# Reading a minibinder interface on PTS sugar transporter subunit IIA

The target, PTS sugar transporter subunit IIA: MTSFKHILDPVCAAVGVAADTKEAALAQAVEILAKNGKVPDSAGLLREVLSRESLAPTAIGEGVALPHALSASVPETMFAVLRLARAVDFGADDGGPVDIIFLIAGPRNETSAHLKLLSKLARLLHDEKFRAALRSAADGRSLAELLYEKD

The starting 70-residue minibinder: QLSLKDLLKELVKEFMEVFLEERKEYKDDKNADPEEFAVELFFLYYPEAALNKDLASEVRKMIKDILKNQ

The two are predicted to dock like this:
């Protein structure tokens, strides 16, 4: 069972994140994830996230993207949640820009945990009420608490 | 070619085991068509399979068949 309380460090949740491009938003996401102290090679992780994103957009519509990578740069499956100050083009099929990003990273030997987390987040993010709640959160702590409530 | 399709079938089966396990935990989920959600999620996780039309079509068929047998 995926537990957000165990996977999401509250320092890895942020609102009002400034970024003007997809690449800048992904760099900010990696920096925010690295605040947990468990990403010693953040440049390596960013390269792997950008490499995955270059194959096809991770935007799932309705202003949400799920950038992700399996990486030797992280010791366990983890994620960051960000709300951008301004929505950014991610190449979404629905043509809409992205303002909500969930960056997911996990080691290559945790593919099942990685997929379970991705699946759980994607399912929650297709719920309009949940997306509205994420957009209404006052700060990163409030974002994290919204995820913890889904445990 | 046949070997590649065999590998794809195994990937789809493993993916669908996880997907169906998670779906049972969220039986009140009122999101869109579960077939389209599963397909979307598969290509999110394995984008290389979407780059070849024949592989992408086979993935959609396999997912559809697995869901029909649920």
């Amino acid at each position: 069972m995926t537990s957000f309380k165990h996977i999401l460090d509250p320092v890895c949740a942020a609102v009002g994140v400034a970024a003007d491009t997809k690449e800048a938003a992904l760099a900010q996401a990696v920096e925010i994830l690295a605040k947990n102290g468990k990403v010693p090679d953040s440049a390596g992780l960013l390269r792997e996230v950008l490499s995955r994103e270059s194959l096809a957009p991770t935007a799932i519509g309705e202003g949400v993207a799920l950038p992700h990578a399996l990486s030797a740069s992280v010791p366990e499956t983890m994620f960051a949640v960000l709300r951008l100050a301004r929505a950014v083009d991610f190449g979404a099929d629905d043509g809409g820009p992205v303002d909500i990003i969930f960056l997911i990273a996990g080691p290559r030997n945790e593919t099942s945990a990685h997929l379970k987390l991705l699946s759980k987040l994607a399912r929650l993010l297709h719920d309009e009420k949940f997306r509205a709640a994420l957009r209404s959160a006052a700060d990163g702590r409030s974002l994290a608490e919204l995820l913890y409530e889904k445990d | 070619q046949l070997s590649l399709k065999d590998l794809l079938k195994e990937l789809v089966k493993e993916f669908m085991e996880v997907f169906l396990e998670e779906r049972k935990e969220y039986k009140d989920d009122k999101n869109a068509d579960p077939e389209e959600f599963a397909v979307e999620l598969f290509f999110l996780y394995y984008p290389e399979a979407a780059l070849n039309k024949d592989l992408a079509s086979e993935v959609r068929k396999m997912i559809k068949d697995i869901l029909k047998n649920q």

Much of the site lies along a target helix that presents nonpolar Leu115, Leu118 and Ala122 among polar side chains, including positively charged Lys116 and Arg123. Nearby are the target's strand residue His68, loop residues Thr58, Ile60 and Leu66, and another helix bearing Arg52 and Leu55.

All structures and outcomes here are computed predictions, not laboratory measurements. Each candidate makes one or two substitutions in the current lead, the best binder so far, and is compared with it.

## 1. L44F

Problem: Leu44, in binder helix 2, rests against target Thr58, Leu66, His68 and Leu118, and its backbone hydrogen-bonds to Arg52 and His68. What happens with phenylalanine here?

Solution: Predicted affinity falls sharply, and the lead stays. No reliable bound arrangement emerges, so contacts cannot explain the result, though a rigid ring may suit this spot less well than leucine.

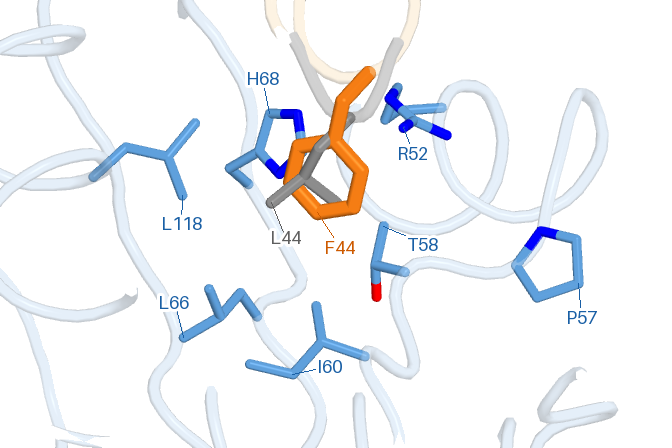
L44F is shown with the old side chain in gray, the new in orange, and target residues including Thr58, Leu66 and His68 in blue. Throughout, dashed lines are the polar contacts of just the one model drawn; some don't hold up in repeat predictions, and the text doesn't count them.

## 2. E21N and E25Q

Problem: In binder helix 1, Glu21 forms a salt bridge with target Lys116, and Glu25 touches target Met1. How do neutral amides compare?

Solution: The candidate underperforms in silico and is dropped. Neither amide holds a lasting contact, although binder Arg23 now meets target Arg123. The lost charge pair is a plausible cause, but the substitutions are not tested separately.

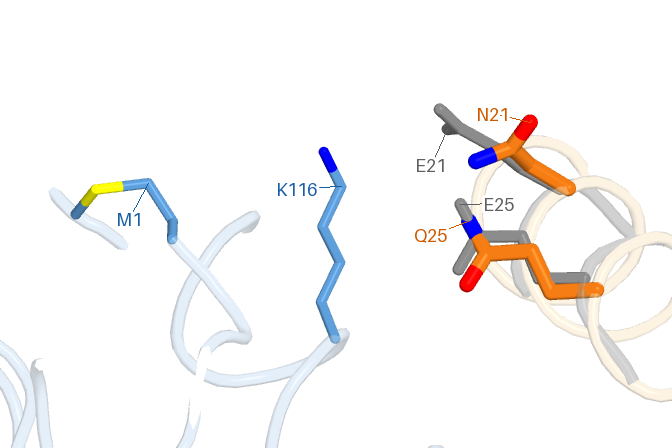
E21N and E25Q appear with target Met1 and Lys116.

## 3. E22K and E40A

Problem: Binder Glu22, in helix 1, lies against target Lys116, while Glu40, in helix 2, hydrogen-bonds to target His126. What follows from reversing the first charge and removing the second?

Solution: Computed binding goes down steeply, leaving the lead unchanged. The binder cannot be placed with confidence. Lys22 might be repelled by the positive target helix, though the alanine could also contribute.

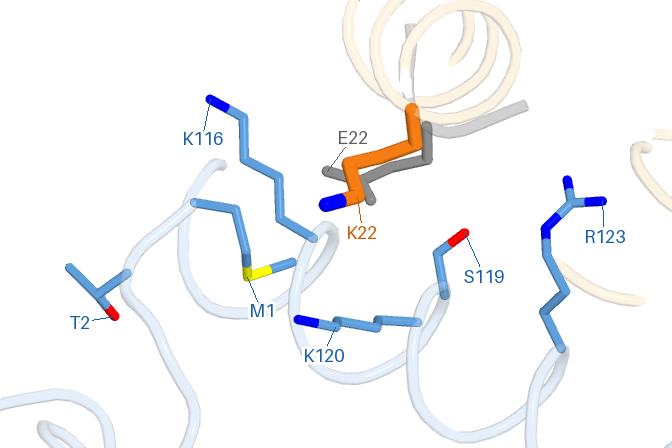
E22K is drawn with target residues including Lys116, Lys120 and Arg123.

## 4. F19N and F37E

Problem: Binder Phe19, in helix 1, grazes target Arg123, and Phe37, in helix 2, covers target Ala122, Arg123 and His126. What if both rings become polar side chains?

Solution: The modelled interaction gets weaker, so both phenylalanines stay. Asn19 makes no persistent contact, and Glu37 keeps only target Arg123, without a salt bridge. Lost nonpolar packing at either position may be responsible.

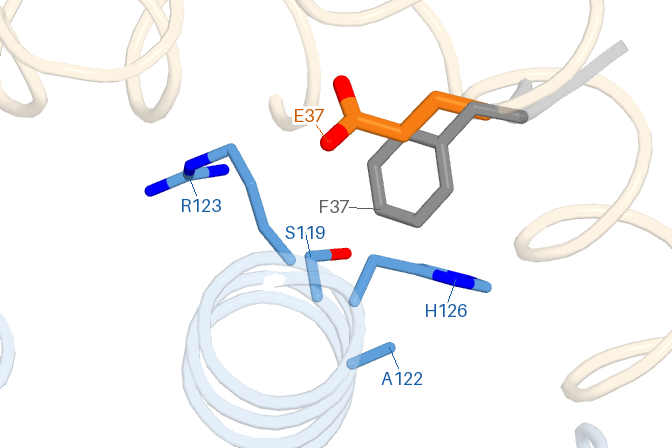
F37E appears beside target Ser119, Ala122, Arg123 and His126.

## 5. V18T and Y45M

Problem: Val18, in binder helix 1, contacts target Leu115 and Lys116. Tyr45, in helix 2, sits on target His114, Leu115 and Leu118 and hydrogen-bonds to the backbone of Thr111. How do threonine and methionine fare?

Solution: Predicted affinity rises greatly, and this candidate becomes the current lead. Thr18 keeps valine's contacts and adds target Ser112, while Met45 keeps tyrosine's packing without its hydrogen bond. Binder Glu22 gains a hydrogen bond to target Ser119 and a salt bridge with Arg123, and binder Leu44 trades target Leu66 and Leu118 for Ile60. Flexible methionine and small, polar threonine may let the helices settle better, but neither can be credited alone.

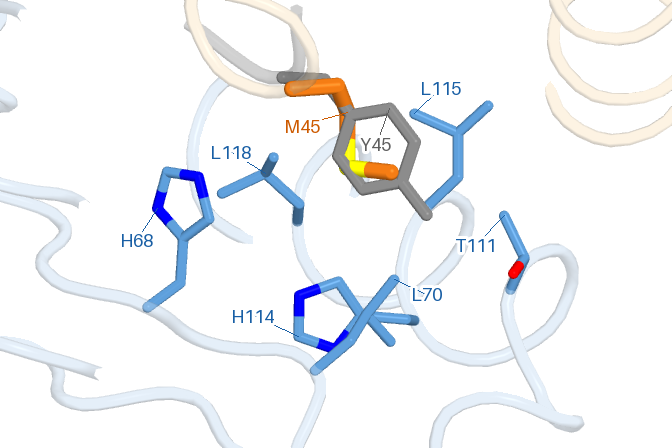
Y45M is shown with target residues including Thr111, His114, Leu115 and Leu118.

## 6. E25P and L44F

Problem: Binder Glu25 now has no regular target partner, while Leu44 touches target Thr58, Ile60 and His68. What do proline and phenylalanine do in this setting?

Solution: The pair is predicted to weaken binding greatly and is discarded. Phe44 retains the backbone hydrogen bonds and adds target Leu66 and Leu118, and binder Thr18 hydrogen-bonds to target Ser112. However, binder Glu22 loses its links to target Ser119 and Arg123. Pro25, still without a partner, may distort helix 1, and Phe44 is already suspect from candidate 1.

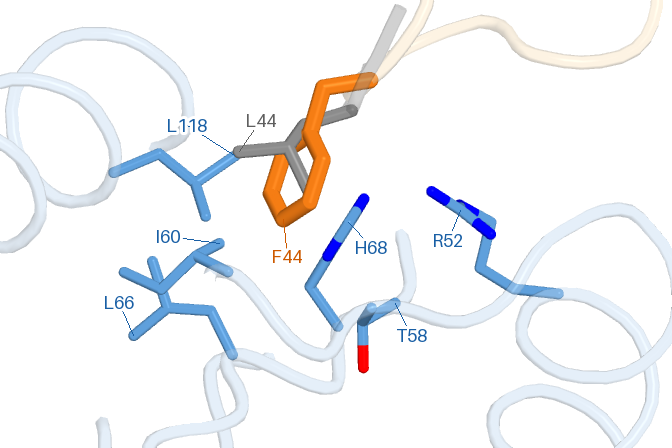
L44F appears among target Arg52, Thr58, Ile60, Leu66, His68 and Leu118.

## 7. R23Q

Problem: Arg23, in binder helix 1, only brushes target Arg123. Does replacing its positive charge with neutral glutamine matter?

Solution: Computed binding is about the same, and the lead keeps Arg23. Gln23 hydrogen-bonds to target Arg123, but binder Thr18 and Glu22 lose contact with target Ser112 and Ser119, respectively. The gain and losses may cancel.

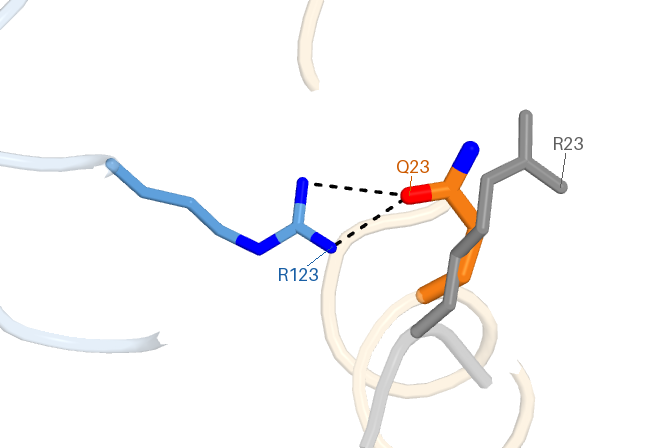
R23Q is drawn with target Arg123.

## 8. F37Y

Problem: Binder Phe37 lies across target Ala122, Arg123 and His126. What does adding a hydroxyl to its ring do?

Solution: Predicted affinity falls, so Phe37 remains. Tyr37 hydrogen-bonds to the target backbone at Ser119 and Arg123 but leaves His126, while binder Leu44 picks up target Leu66. The new bonds may not repay the cost of taking the hydroxyl out of water. A preference for a nonpolar side chain would also fit candidate 4.

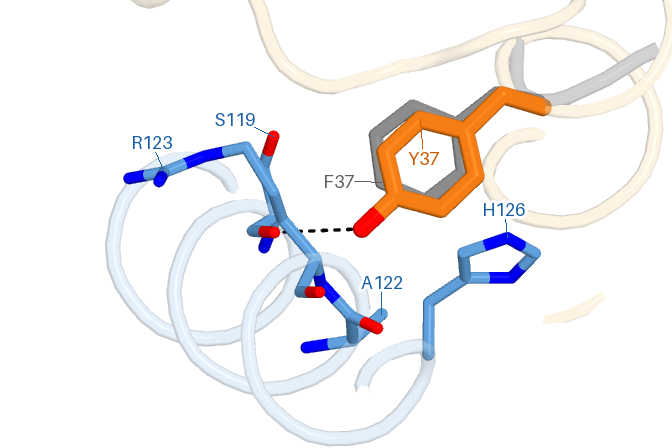
F37Y is shown with target Ser119, Ala122, Arg123 and His126.

## 9. P47D

Problem: Pro47, in binder helix 3, nestles against target Arg52 and Leu55. How does negatively charged aspartate fare beside that arginine?

Solution: It underperforms in silico by a wide margin and is not kept. There is no dependable complex to inspect, but proline's rigid, nonpolar ring may both shape the start of the helix and suit target Leu55.

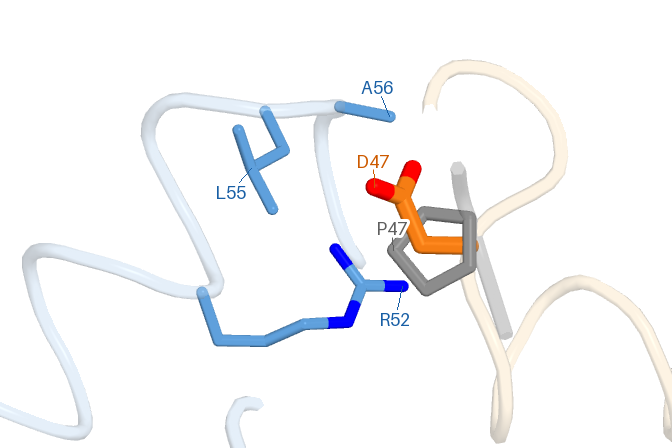
P47D appears with target Arg52, Leu55 and Ala56.

## 10. N31S and A32I

Problem: Binder loop residues Asn31 and Ala32 make no sustained contact with the target. What comes of serine and isoleucine here?

Solution: The modelled interaction gets stronger, and both substitutions enter the current lead. Ile32 reaches target Arg123, while Ser31 stays uninvolved. Binder Thr18 loses target Ser112, and binder Glu22 loses target Ser119. Isoleucine packing along the arginine's hydrocarbon stem is a plausible benefit, although serine could also influence the loop's shape.

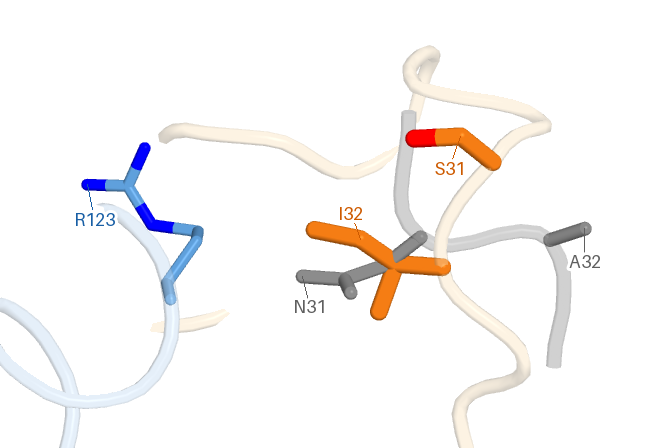
N31S and A32I are drawn with target Arg123.

## 11. Y26F and P47E

Problem: Tyr26, in binder helix 1, leans on target Arg123, and Pro47 meets target Arg52 and Leu55. What is the effect of phenylalanine and glutamate?

Solution: Computed binding goes down sharply, and the lead stands. Both new residues keep those contacts, and Glu47 even forms a salt bridge with target Arg52, though binder Leu44 loses target Ile60. The contacts hardly explain so large a drop. Candidate 9 suggests that losing proline matters, but Y26F may contribute.

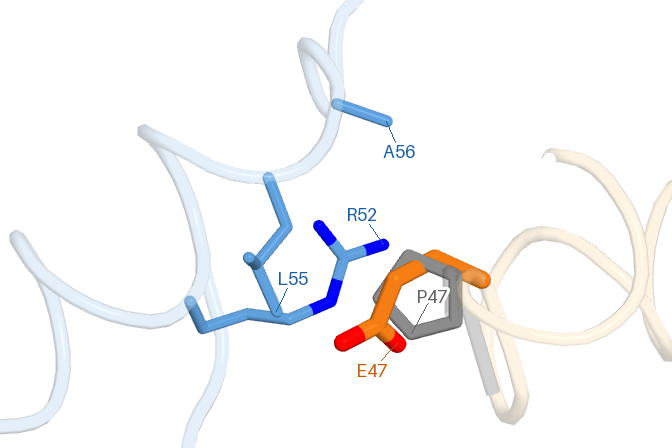
P47E is shown beside target Arg52, Leu55 and Ala56.

## 12. L41D and L51I

Problem: Leu41, in binder helix 2, presses against target Leu118 and Ser119, while Leu51, in helix 3, skims target Leu55. How do aspartate and isoleucine compare?

Solution: The modelled interaction becomes far weaker, so both leucines stay. No trustworthy placement of the binder is found. Putting a charge against nonpolar surface seems a likelier cause than the conservative L51I, though neither is isolated.

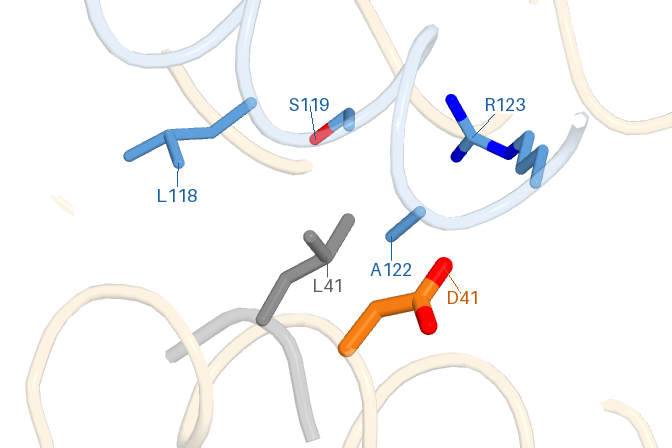
L41D appears with target Leu118, Ser119, Ala122 and Arg123.

## 13. E40F

Problem: Binder Glu40 touches target His126 and hydrogen-bonds to it. What happens when an aromatic ring takes its place?

Solution: This candidate outperforms the current lead in silico and replaces it. Phe40 leaves target His126 for Ile60, which binder Leu44 no longer touches. In binder helix 1, Thr18 and Glu21 gain packing against target Ser112 and Lys116, respectively, and Glu22 forms a salt bridge with target Arg123. The nonpolar contact and these adjustments apparently outweigh the lost hydrogen bond.

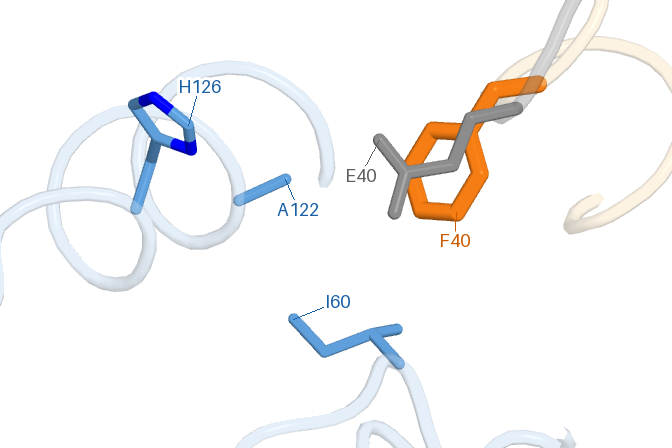
E40F is drawn with target Ile60, Ala122 and His126.

## 14. L4P

Problem: Leu4, early in binder helix 1, has no consistent target contact. How does the design respond to proline?

Solution: Predicted affinity is essentially unchanged, and Leu4 is retained. Pro4 also lacks a target partner. Proline often disrupts helices, but is probably tolerated this close to the start of one.

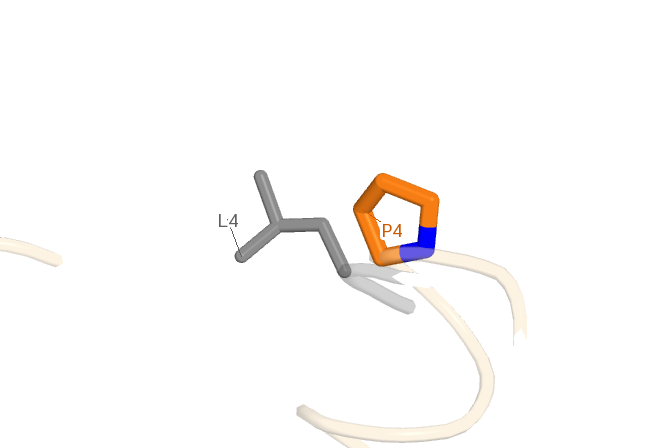
L4P is shown with no target residue near enough to draw.

## 15. L51N

Problem: Binder Leu51 makes only glancing contact with target Leu55. What does polar asparagine change?

Solution: Computed binding holds roughly level, and the lead is unchanged. Asn51 hydrogen-bonds to the backbone of target Leu55. At the interface edge, that bond may simply replace one with water.

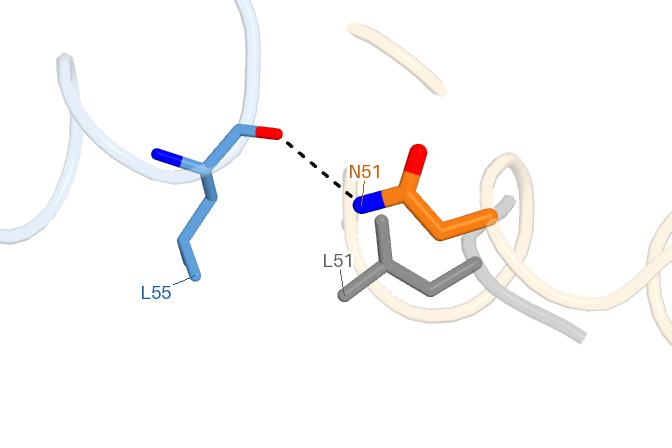
L51N appears beside target Leu55.

## 16. T18V and M45Y

Problem: Binder Thr18 now hydrogen-bonds to target Ser112 and touches Ser112, Leu115 and Lys116. Binder Met45 lies on target His114, Leu115 and Leu118. What if both return to their starting identities?

Solution: The reversal is predicted to weaken binding and is not adopted. Val18 keeps the packing without the hydrogen bond, and Tyr45 adds target Thr111. Elsewhere, binder Glu21 loses its packing against target Lys116, Glu22 its salt bridge with target Arg123, and Phe37 its contact with target Ser119. As in candidate 5, the pair seems to affect how neighboring residues sit.

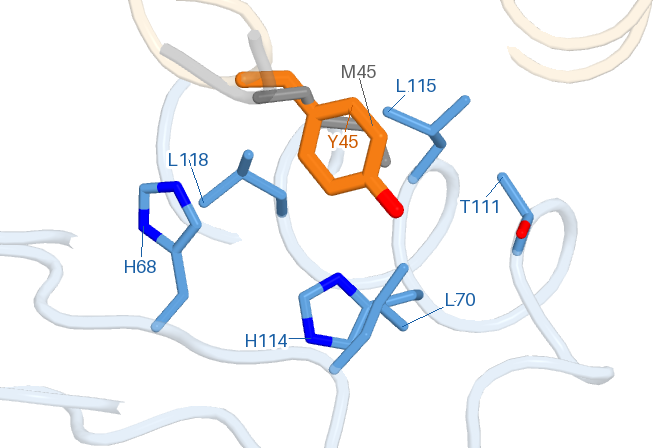
M45Y is drawn with target residues including Thr111, His114, Leu115 and Leu118.

## 17. T18Y and F19I

Problem: Binder Thr18 sits among target Ser112, Leu115 and Lys116, while binder Phe19 just reaches Leu115. How do tyrosine and isoleucine fare?

Solution: Predicted affinity falls, and the lead stays. Ile19 rests on target Leu115, but Tyr18 loses the hydrogen bond to target Ser112 and contact with Lys116. Binder Glu21 also loses Lys116, salt bridge included, and binder Leu41 loses target Leu115. The bulky tyrosine may displace helix 1, although F19I could share responsibility.

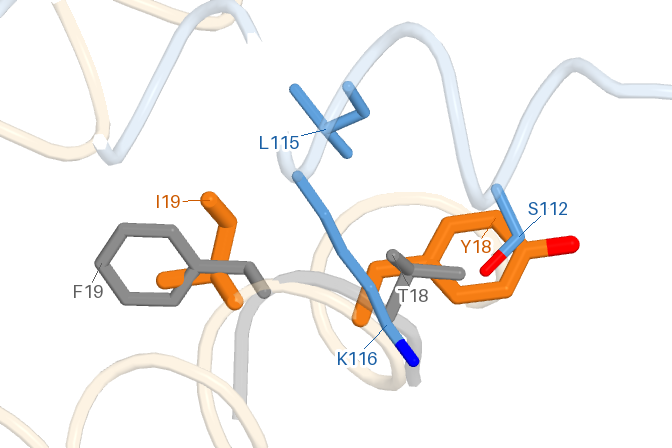
T18Y and F19I appear with target Ser112, Leu115 and Lys116.

## The final design and what the target favors

Candidate 13 is the best design overall. It carries V18T, N31S, A32I, E40F and Y45M, and its predicted binding is far stronger than that of the starting design.

Its sequence: QLSLKDLLKELVKEFMETFLEERKEYKDDKSIDPEEFAVFLFFLMYPEAALNKDLASEVRKMIKDILKNQ

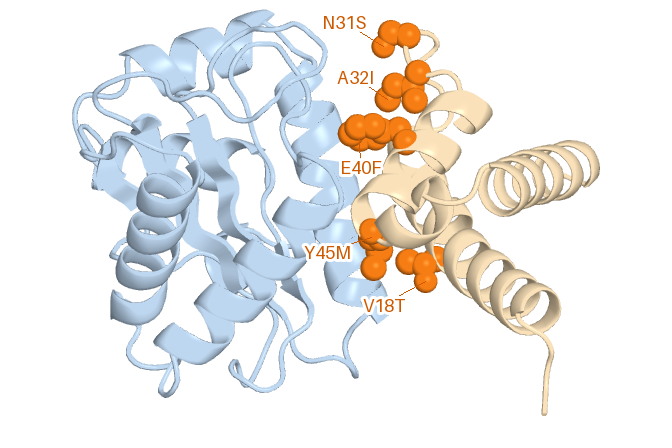
The final complex shows the target in pale blue and the binder in pale orange, with side chains that differ from the start as orange spheres.

The predictions favor a nonpolar center, with binder Phe15, Leu41 and Met45 covering the target helix around Leu115. Small, polar Thr18 and flexible Met45 are favored as a pair over valine and tyrosine. Beside them, the binder does best with leucine at 44 against target Thr58 and His68, phenylalanine at 40 against target Ile60, and proline at 47 against target Arg52 and Leu55.

Along the target's positive edge, the predictions favor acidic binder residues at 21 and 22, paired with Lys116 and Arg123, although that evidence comes from double substitutions. Target Arg123 also serves as a packing surface for binder Tyr26, Ile32 and Phe37, and position 37 prefers a ring without a hydroxyl.

The clearest things to avoid in the binder are phenylalanine at 44 and an acidic residue at 47. Paired substitutions also caution against a charge at 41, lysine at 22, bulk at 18 and proline at 25. Positions 4, 23 and 51 tolerate the substitutions tried. An extra hydrogen bond or salt bridge does not by itself raise predicted affinity here, and the predictions favor polar contacts that leave the surrounding packing intact.